# A minibinder against a DUF3848 domain-containing protein from Oscillospiraceae

Target sequence: MSSEAKDILRDRLEQNYKAYMEALQKKTPSELIALASEITAVQQIHEELLNICNEDDIAFLLQFDDPLEIAAGAWEAEITGYDHSEEISHTLWELRDKELYEAELRVDEEPGGMDDVMQQL

Starting binder, 68 residues: SAQRLLRKIREILERDDVPGAERIYEEIVDAFDAGDADRLIEIVEENVPDLRTQALLLAKVRALARQR

Backbone model:
């Protein structure tokens, strides 16, 4: 598979992305919210696919009129299956860490330090 | 999560007007509950001949199988 196949894929992906974004303009806000993970996957694939794909990936994807949908659908499946619970828990712990905020306030006089007087672990 | 993957599988089956979509979905749920990863793949390959729809469903059932 040569650079010609990759150029064909690039052109299809751009056409698919344009059509996808135009179709989103016709959706209601409720529909767009329900599509959040799909939209994220489409944007990520559109940005990264040509940087990472090998010759076998290109040959596989060129079987489809909409290779963007196929690659993004697979990536969305991975995102949807991923268990973020530990990462979310750690993020929440960092968010309420007053020692971190107090250290930053001592160095920086800008207002906006977090005040969590009503809530403790 | 498995529940979100199952909803997306049902949406694909309905969106693409797959013959027997309700039965296929029920078989997928039963195979998932049984922890039968090979059966999940088999259900899609046997019942969804359209290349595009099959590729979309296989991606979801493979991810679903990894949930168990």
């Amino acid at each position: 598979m040569s650079s010609e196949a990759k150029d064909i894929l690039r052109d299809r992906l751009e056409q698919n992305y344009k059509a996808y974004m135009e179709a989103l303009q016709k959706k209601t806000p409720s529909e767009l919210i329900a599509l959040a993970s799909e939209i994220t996957a489409v944007q990520q694939i559109h940005e990264e696919l040509l940087n990472i794909c090998n010759e076998d990936d290109i040959a596989f994807l060129l079987q489809f009129d909409d290779p963007l949908e196929i690659a993004a659908g697979a990536w969305e499946a991975e995102i949807t299956g991923y268990d973020h619970s530990e990462e979310i828990s750690h993020t929440l712990w960092e968010l309420r860490d007053k020692e971190l905020y107090e250290a930053e306030l001592r160095v920086d006089e800008e207002p906006g330090g977090m005040d969590d007087v009503m809530q403790q672990l | 999560s498995a529940q979100r993957l199952l909803r997306k599988i049902r949406e694909i089956l309905e969106r693409d007007d797959v013959p027997g979509a309700e039965r296929i979905y029920e078989e997928i749920v039963d195979a998932f509950d049984a922890g039968d990863a090979d059966r999940l793949i088999e259900i899609v390959e046997e019942n969804v001949p359209d290349l595009r729809t099959q590729a979309l469903l296989l991606a979801k059932v493979r991810a679903l199988a990894r949930q168990r």

## The site

The target offered a mostly helical surface. Ile70, Gly73, Ala74 and Ala77 formed a largely nonpolar strip, with the loop residue Phe64 at one end, Thr80 and Gly81 at the other, and Glu69, Glu76 and Glu78 alongside.

The binder's helix 4 followed this strip with Leu51, Ala55, Leu56, Ala59 and Ala63, while its Arg52, Lys60 and Arg66 paired with the glutamates. From helix 1, Leu5 and Lys8 reached the target near Thr80.

All structures and changes in binding described here came from computation, not measurement. Each candidate was built on the baseline, the best design up to that point, and compared with it.

## Helix 4 along the nonpolar strip

The first candidate, Arg52Glu with Ala59Tyr, had far lower predicted affinity than the baseline. It could not be placed reliably on the target, so any explanation rests on the old contacts. Arg52 had formed a salt bridge with the target's Glu69, which a glutamate would likely repel. Ala59 had rested against the target's Ala74, where a tyrosine ring might not fit.

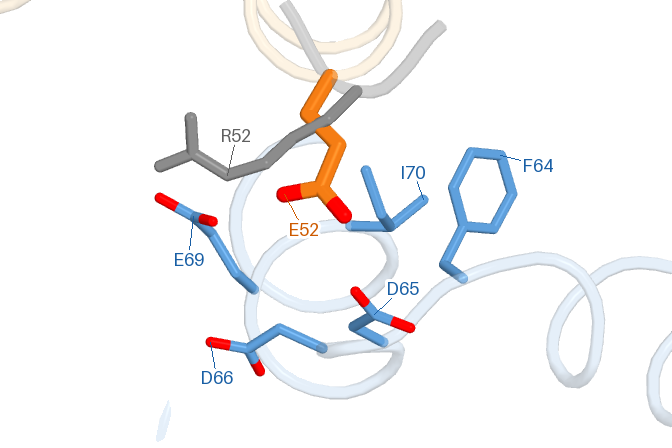
Arg52Glu near the target's Glu69 and Ile70, with the old side chain gray, the new one orange and target residues blue. The close-ups each come from a single predicted structure, whose polar contacts are dashed; only those that persist from model to model count as bonds in the text.

With Leu51Ile and Ala59Leu swapped in, the design came out a much weaker binder in prediction, with no dependable binding mode. Leu51 had leaned on the target's Phe64, and isoleucine branches closer to the backbone. Leucine kept position 59 nonpolar but enlarged it, so size may have been the difficulty there.

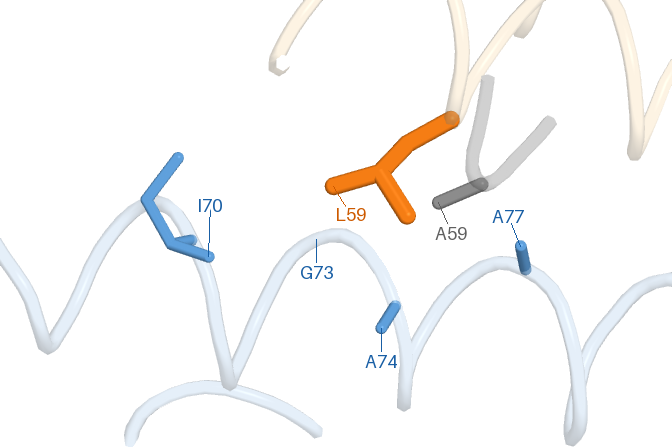
Ala59Leu beside the target's Gly73, Ala74 and Ala77.

Against the target, Ala55Glu and Arg66Met made for a far worse predicted binder, and its position was uncertain. Ala55 had sat against the target's Phe64 and Ile70, an unfavorable place to bury a charge. Methionine, meanwhile, could not reproduce Arg66's salt bridge to the target's Glu78.

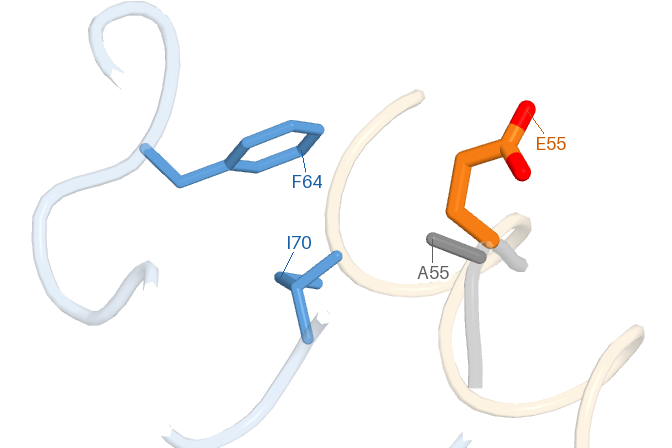
Ala55Glu beside the target's Phe64 and Ile70.

For computed binding, Ser1Thr with Leu56Ala was strongly detrimental. No trustworthy complex emerged. Ser1 had hydrogen-bonded to the target's Thr80 backbone to backbone, which threonine could also do. The likelier cause was shortening Leu56, which had covered the target's Glu69 and Ile70.

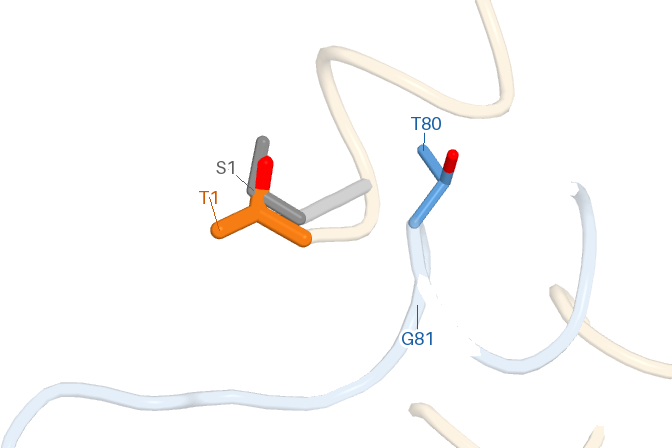
Ser1Thr near the target's Thr80 and Gly81.

## Helix 1 and the acidic flank

When the binder took on Gln3Glu and Asp17Gly, its predicted engagement was preserved. Neither position, one in helix 1 and the other in a loop, made steady target contact before or after, which fits the lack of effect. The baseline stayed as it was.

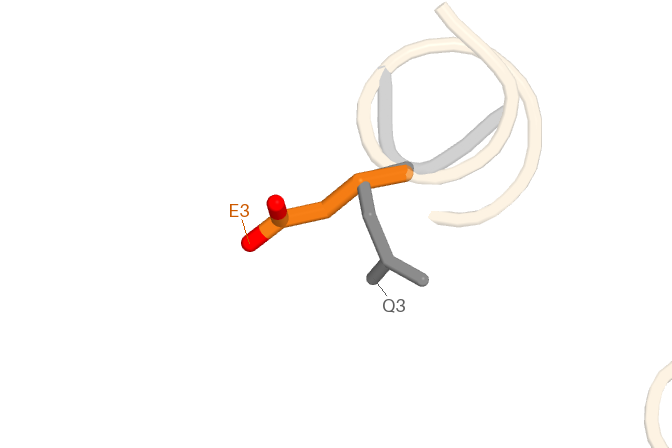
Gln3Glu, with no target residue close enough to be drawn.

The candidate with Arg15Lys and Ala59Glu showed far lower computed affinity and no settled orientation. Arg15, in helix 1, had only grazed the target's Glu69, and lysine kept its charge. Suspicion therefore fell on the glutamate, both larger than alanine and charged, facing the target's Ala74.

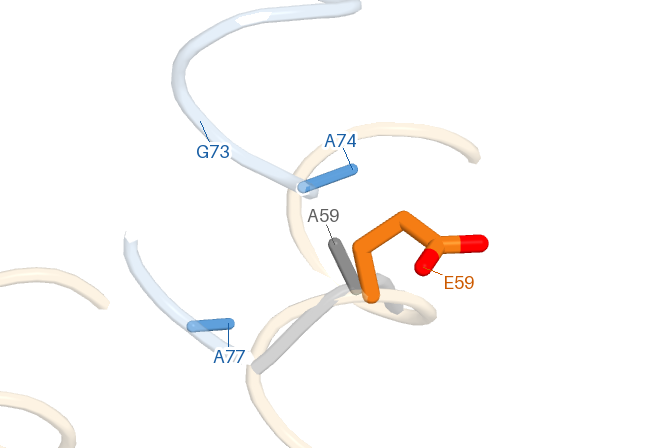
Ala59Glu beside the target's Gly73, Ala74 and Ala77.

Swapping in Lys8Arg and Lys60Ile left a design predicted to bind much like the baseline, and neither was kept. Lys8 had hydrogen-bonded to the target's Ser37, lain against Glu76 and Thr80, and formed a salt bridge with Glu76; arginine merely brushed Glu76. Ile60 retained the contact with the target's Ala77 but lost Lys60's Glu76 salt bridge and its hydrogen bond to the Gly73 backbone. A new salt bridge from the binder's Arg15 to the target's Glu69 may have compensated. Position 60, it seemed, did not need a charge.

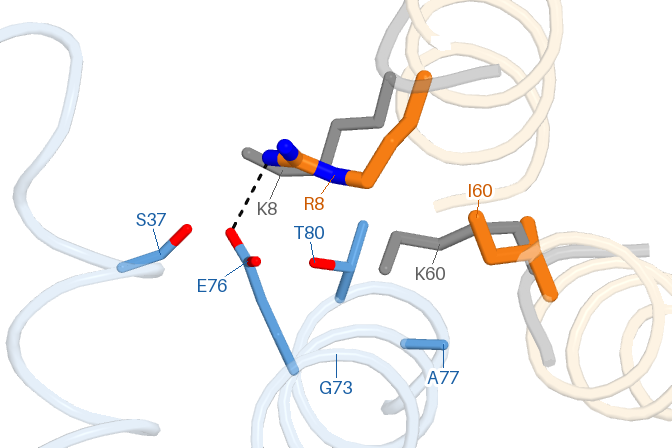
Lys8Arg and Lys60Ile with the target's Ser37, Gly73, Glu76, Ala77 and Thr80.

Lys8Tyr and Arg52Gln made for a worse binder in the calculation, one that could not be docked with confidence. Both removed positive charges that had paired with the target, at Glu76 and Glu69 respectively. Weaker attraction to this acidic flank was a plausible cause.

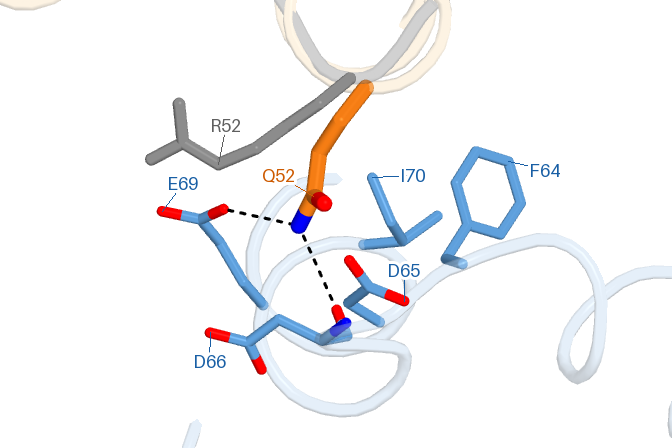
Arg52Gln near the target's Asp66, Glu69 and Ile70.

## The Phe64 end

As far as predicted binding went, Leu51Phe with Ala59Tyr was severely detrimental, and the arrangement of the chains was unresolved. Phenylalanine was a chemically reasonable partner for the target's Phe64. Tyrosine, however, again put a ring where only a methyl group had met the target's Ala74, making crowding the better explanation.

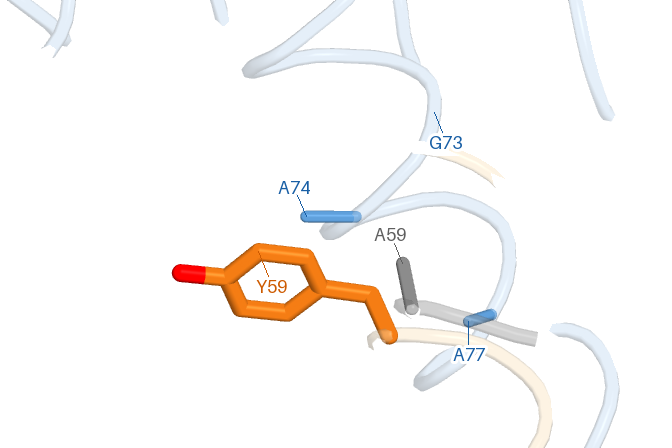
Ala59Tyr beside the target's Gly73, Ala74 and Ala77.

Once the binder carried Leu51Ile and Ala55Glu, its engagement was expected to be badly impaired. No reliable complex was found. Both positions had touched the target's Phe64, and both replacements had already appeared in much poorer candidates. A charge against Phe64 and Ile70 seemed the harsher change, though the two could not be separated.

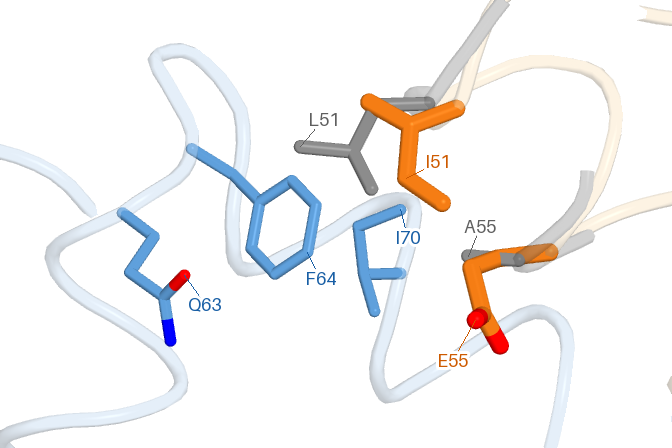
Ala55Glu and Leu51Ile with the target's Gln63, Phe64 and Ile70.

Predicted affinity was lower for Leu51Tyr with Arg52Ser, and the binder's placement was again doubtful. Serine was too short and uncharged to replace Arg52's bridge to the target's Glu69. Tyrosine brought a ring and a hydroxyl toward the target's Phe64, with unknown effect.

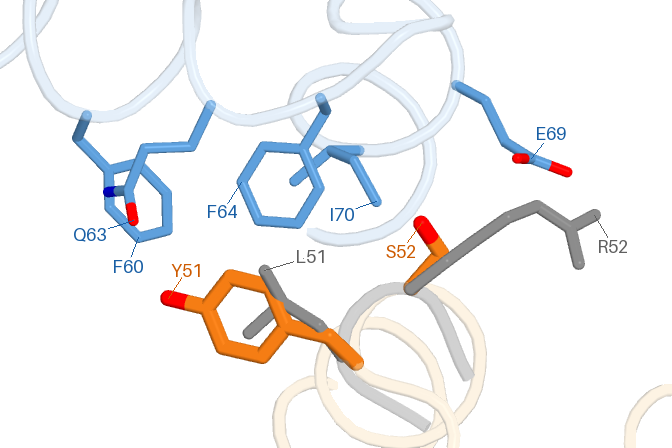
Leu51Tyr and Arg52Ser near the target's Gln63, Phe64, Glu69 and Ile70.

## Opposite Glu69 and Ile70

Substituting Leu56Arg and Arg66His gave a far weaker predicted binder with no well-defined fit. Although the target's Glu69 might attract an arginine, Leu56 had also packed against Ile70, which suits a nonpolar partner. Histidine, shorter and mostly neutral, was a poor stand-in for Arg66 opposite the target's Glu78.

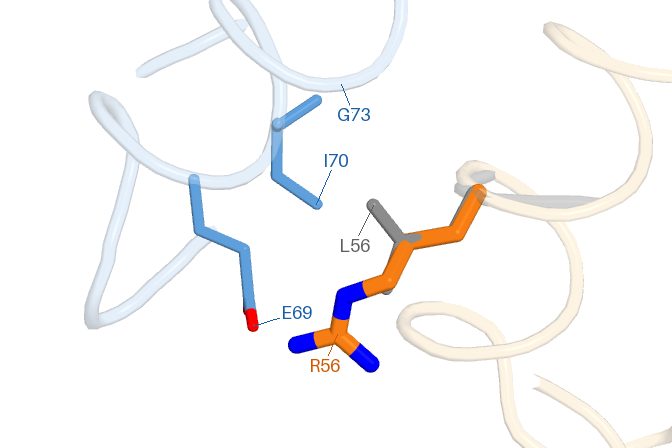
Leu56Arg near the target's Glu69, Ile70 and Gly73, with the variant laid onto the earlier design's pose.

Leu56Trp and Arg66Glu made for a much worse binder as modelled, again without a credible complex. Tryptophan was probably too bulky for the space leucine had filled against the target's Glu69 and Ile70. Glutamate at 66 also set like charges together at the target's Glu78.

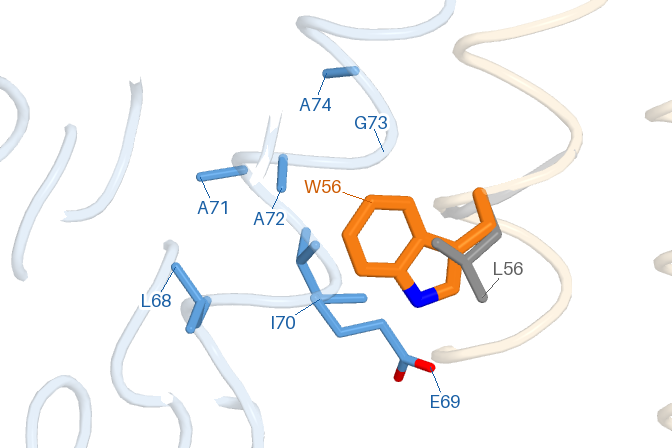
Leu56Trp near the target's Glu69, Ile70 and Gly73, with the variant superimposed on the earlier design's pose.

For predicted binding, Arg52Tyr with Leu56Phe was highly detrimental, leaving the binding mode uncertain. The pair removed the salt bridge to the target's Glu69 and put a rigid ring against Ile70. Smaller, charged and aromatic residues at 56 had now all accompanied large losses, suggesting that leucine's shape mattered.

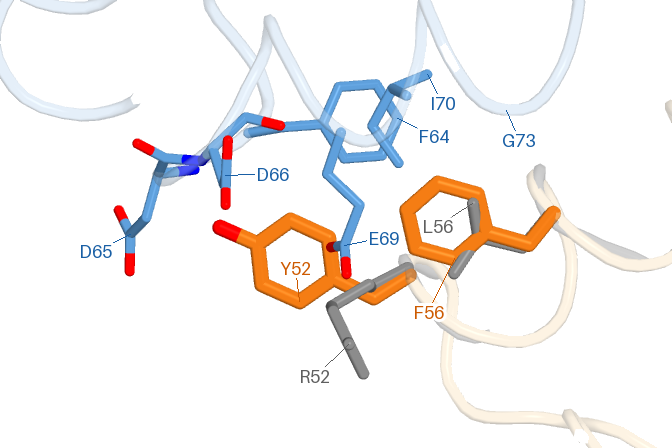
Arg52Tyr and Leu56Phe near the target's Phe64, Glu69 and Ile70, with the variant laid onto the earlier design's pose.

## From Ala77 back to Phe64

When the binder took on Leu51Phe and Lys60Trp, its predicted engagement was enhanced, and this became the baseline. Phe51 kept the contact with the target's Phe64 and added Gln63. Trp60 gave up the salt bridge to the target's Glu76 but still hydrogen-bonded to the Gly73 backbone, as its ring NH allows, and spread across Glu76, Ala77 and Thr80.

The binder's Lys8 stopped packing against the target's Glu76 and Thr80 and gained a salt bridge to Glu38, while the binder's Ala55 lost touch with Ile70. Broader aromatic coverage probably explained the gain, though neither ring could be credited alone. Phe51's presence here also pointed to Tyr59 as the problem in their earlier pairing.

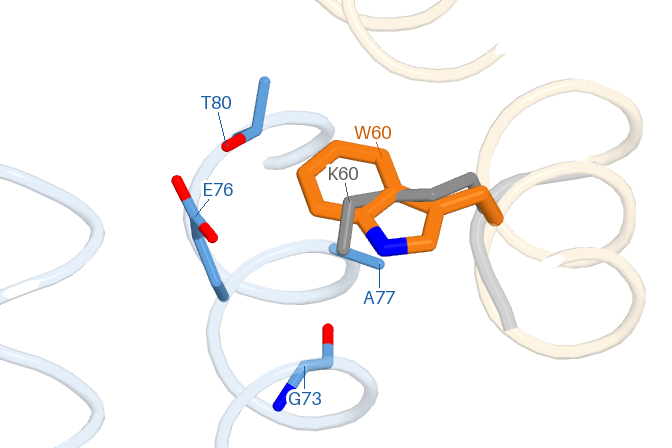
Lys60Trp with the target's Gly73, Glu76, Ala77 and Thr80.

The candidate adding Arg4Gly and Ala63Pro had higher predicted affinity and was carried forward. Arg4, originally hydrogen-bonded to the target's Ser37, by now only skimmed Thr80, as did glycine. Pro63 kept alanine's contact with the target's Ala77 and extended it to Glu78, while the binder's Gln67 no longer packed against Gly81. Proline's compact ring may have suited this shallow surface, but both proline and glycine usually weaken helices, and the contacts explained the gain only partly.

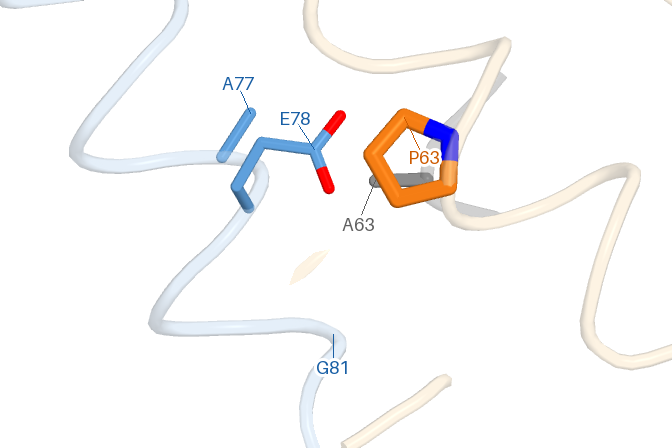
Ala63Pro with the target's Ala77, Glu78 and Gly81.

With Ala59Arg and Arg66Leu swapped in, the design ended up a far weaker predicted binder that could not be confidently positioned. Leucine forfeited the salt bridge to the target's Glu78, and arginine forced a long side chain toward Ala74. Aromatic, aliphatic, acidic and basic replacements at 59 had all fared badly, and their common feature was being larger than alanine.

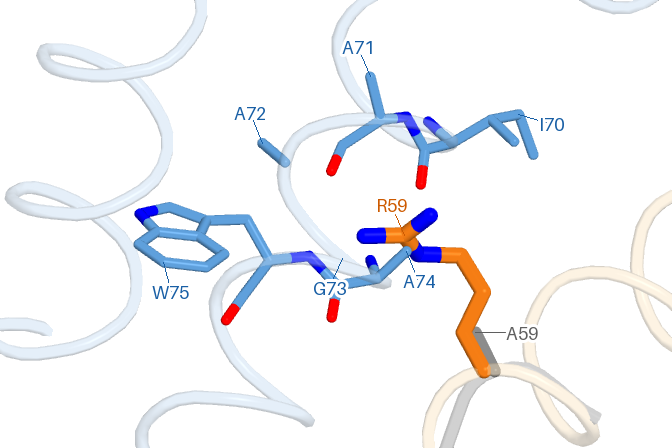
Ala59Arg near the target's Ile70, Gly73 and Ala74, with the variant overlaid on the earlier design's pose.

Against the target, Ile41Arg and Ala55Ser made for a better predicted binder, and both were kept. Position 41, in helix 3, had no steady target contact with either residue. Ser55 rested on the target's Phe64 as alanine had, and the binder's Pro63 lost its contact with Glu78. These contacts did not explain the improvement, though they suggested that a small polar residue was acceptable at 55.

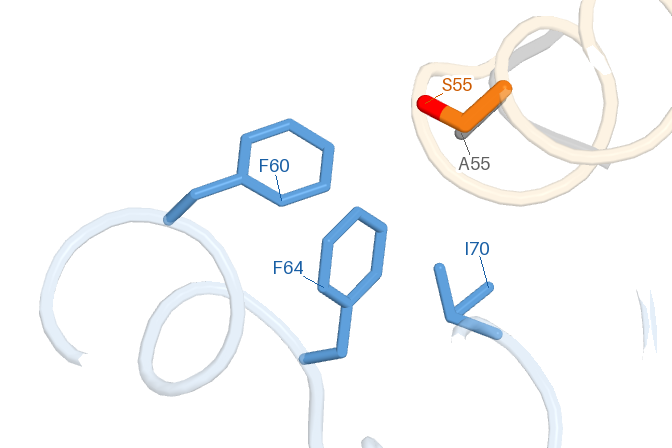
Ala55Ser with the target's Phe60, Phe64 and Ile70.

## The resulting complex

That last candidate was the best overall, carrying Arg4Gly, Ile41Arg, Leu51Phe, Ala55Ser, Lys60Trp and Ala63Pro. It was predicted to bind far better than the starting design, with a confidently modelled interface.

Final binder: SAQGLLRKIREILERDDVPGAERIYEEIVDAFDAGDADRLREIVEENVPDFRTQSLLLAWVRPLARQR

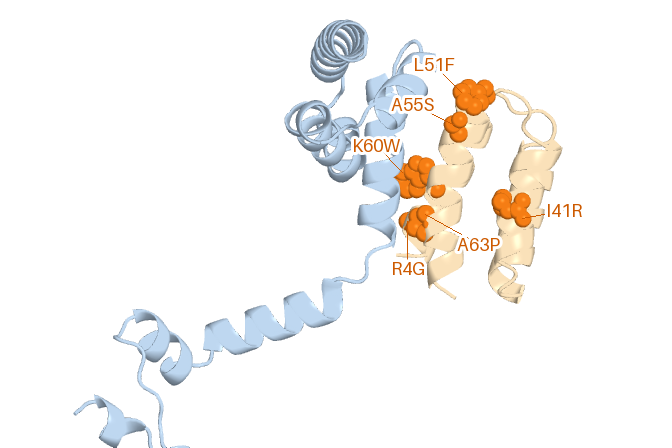
The whole final complex, with the target pale blue, the binder pale orange and side chains that differ from the start as orange spheres.

## What this target wants

The predictions favored a helix 4 lying close along the target's nonpolar strip. That meant alanine at binder position 59 against Ala74, leucine at 56 against Glu69 and Ile70, and a small uncharged residue at 55 against Phe64. Larger rings fitted toward the edges, with Phe51 on the target's Gln63 and Phe64, and Trp60 across Glu76, Ala77 and Thr80. At 63, compact proline or alanine sat on the target's Ala77.

They also favored positive charges around the rim: the binder's Arg52 for Glu69, Arg66 for Glu78, and Lys8 for Glu38 and Glu76. The case for Arg66 was weaker, since it was only replaced alongside position 55, 56 or 59. The binder's Ser1, Leu5 and Gln67 held the end near the target's Thr80 and Gly81.

Because replacements always came in pairs, these preferences remain inferences. The predictions argued against enlarging Ala59, replacing Leu56, putting glutamate at 55, or removing the positive charge at 52.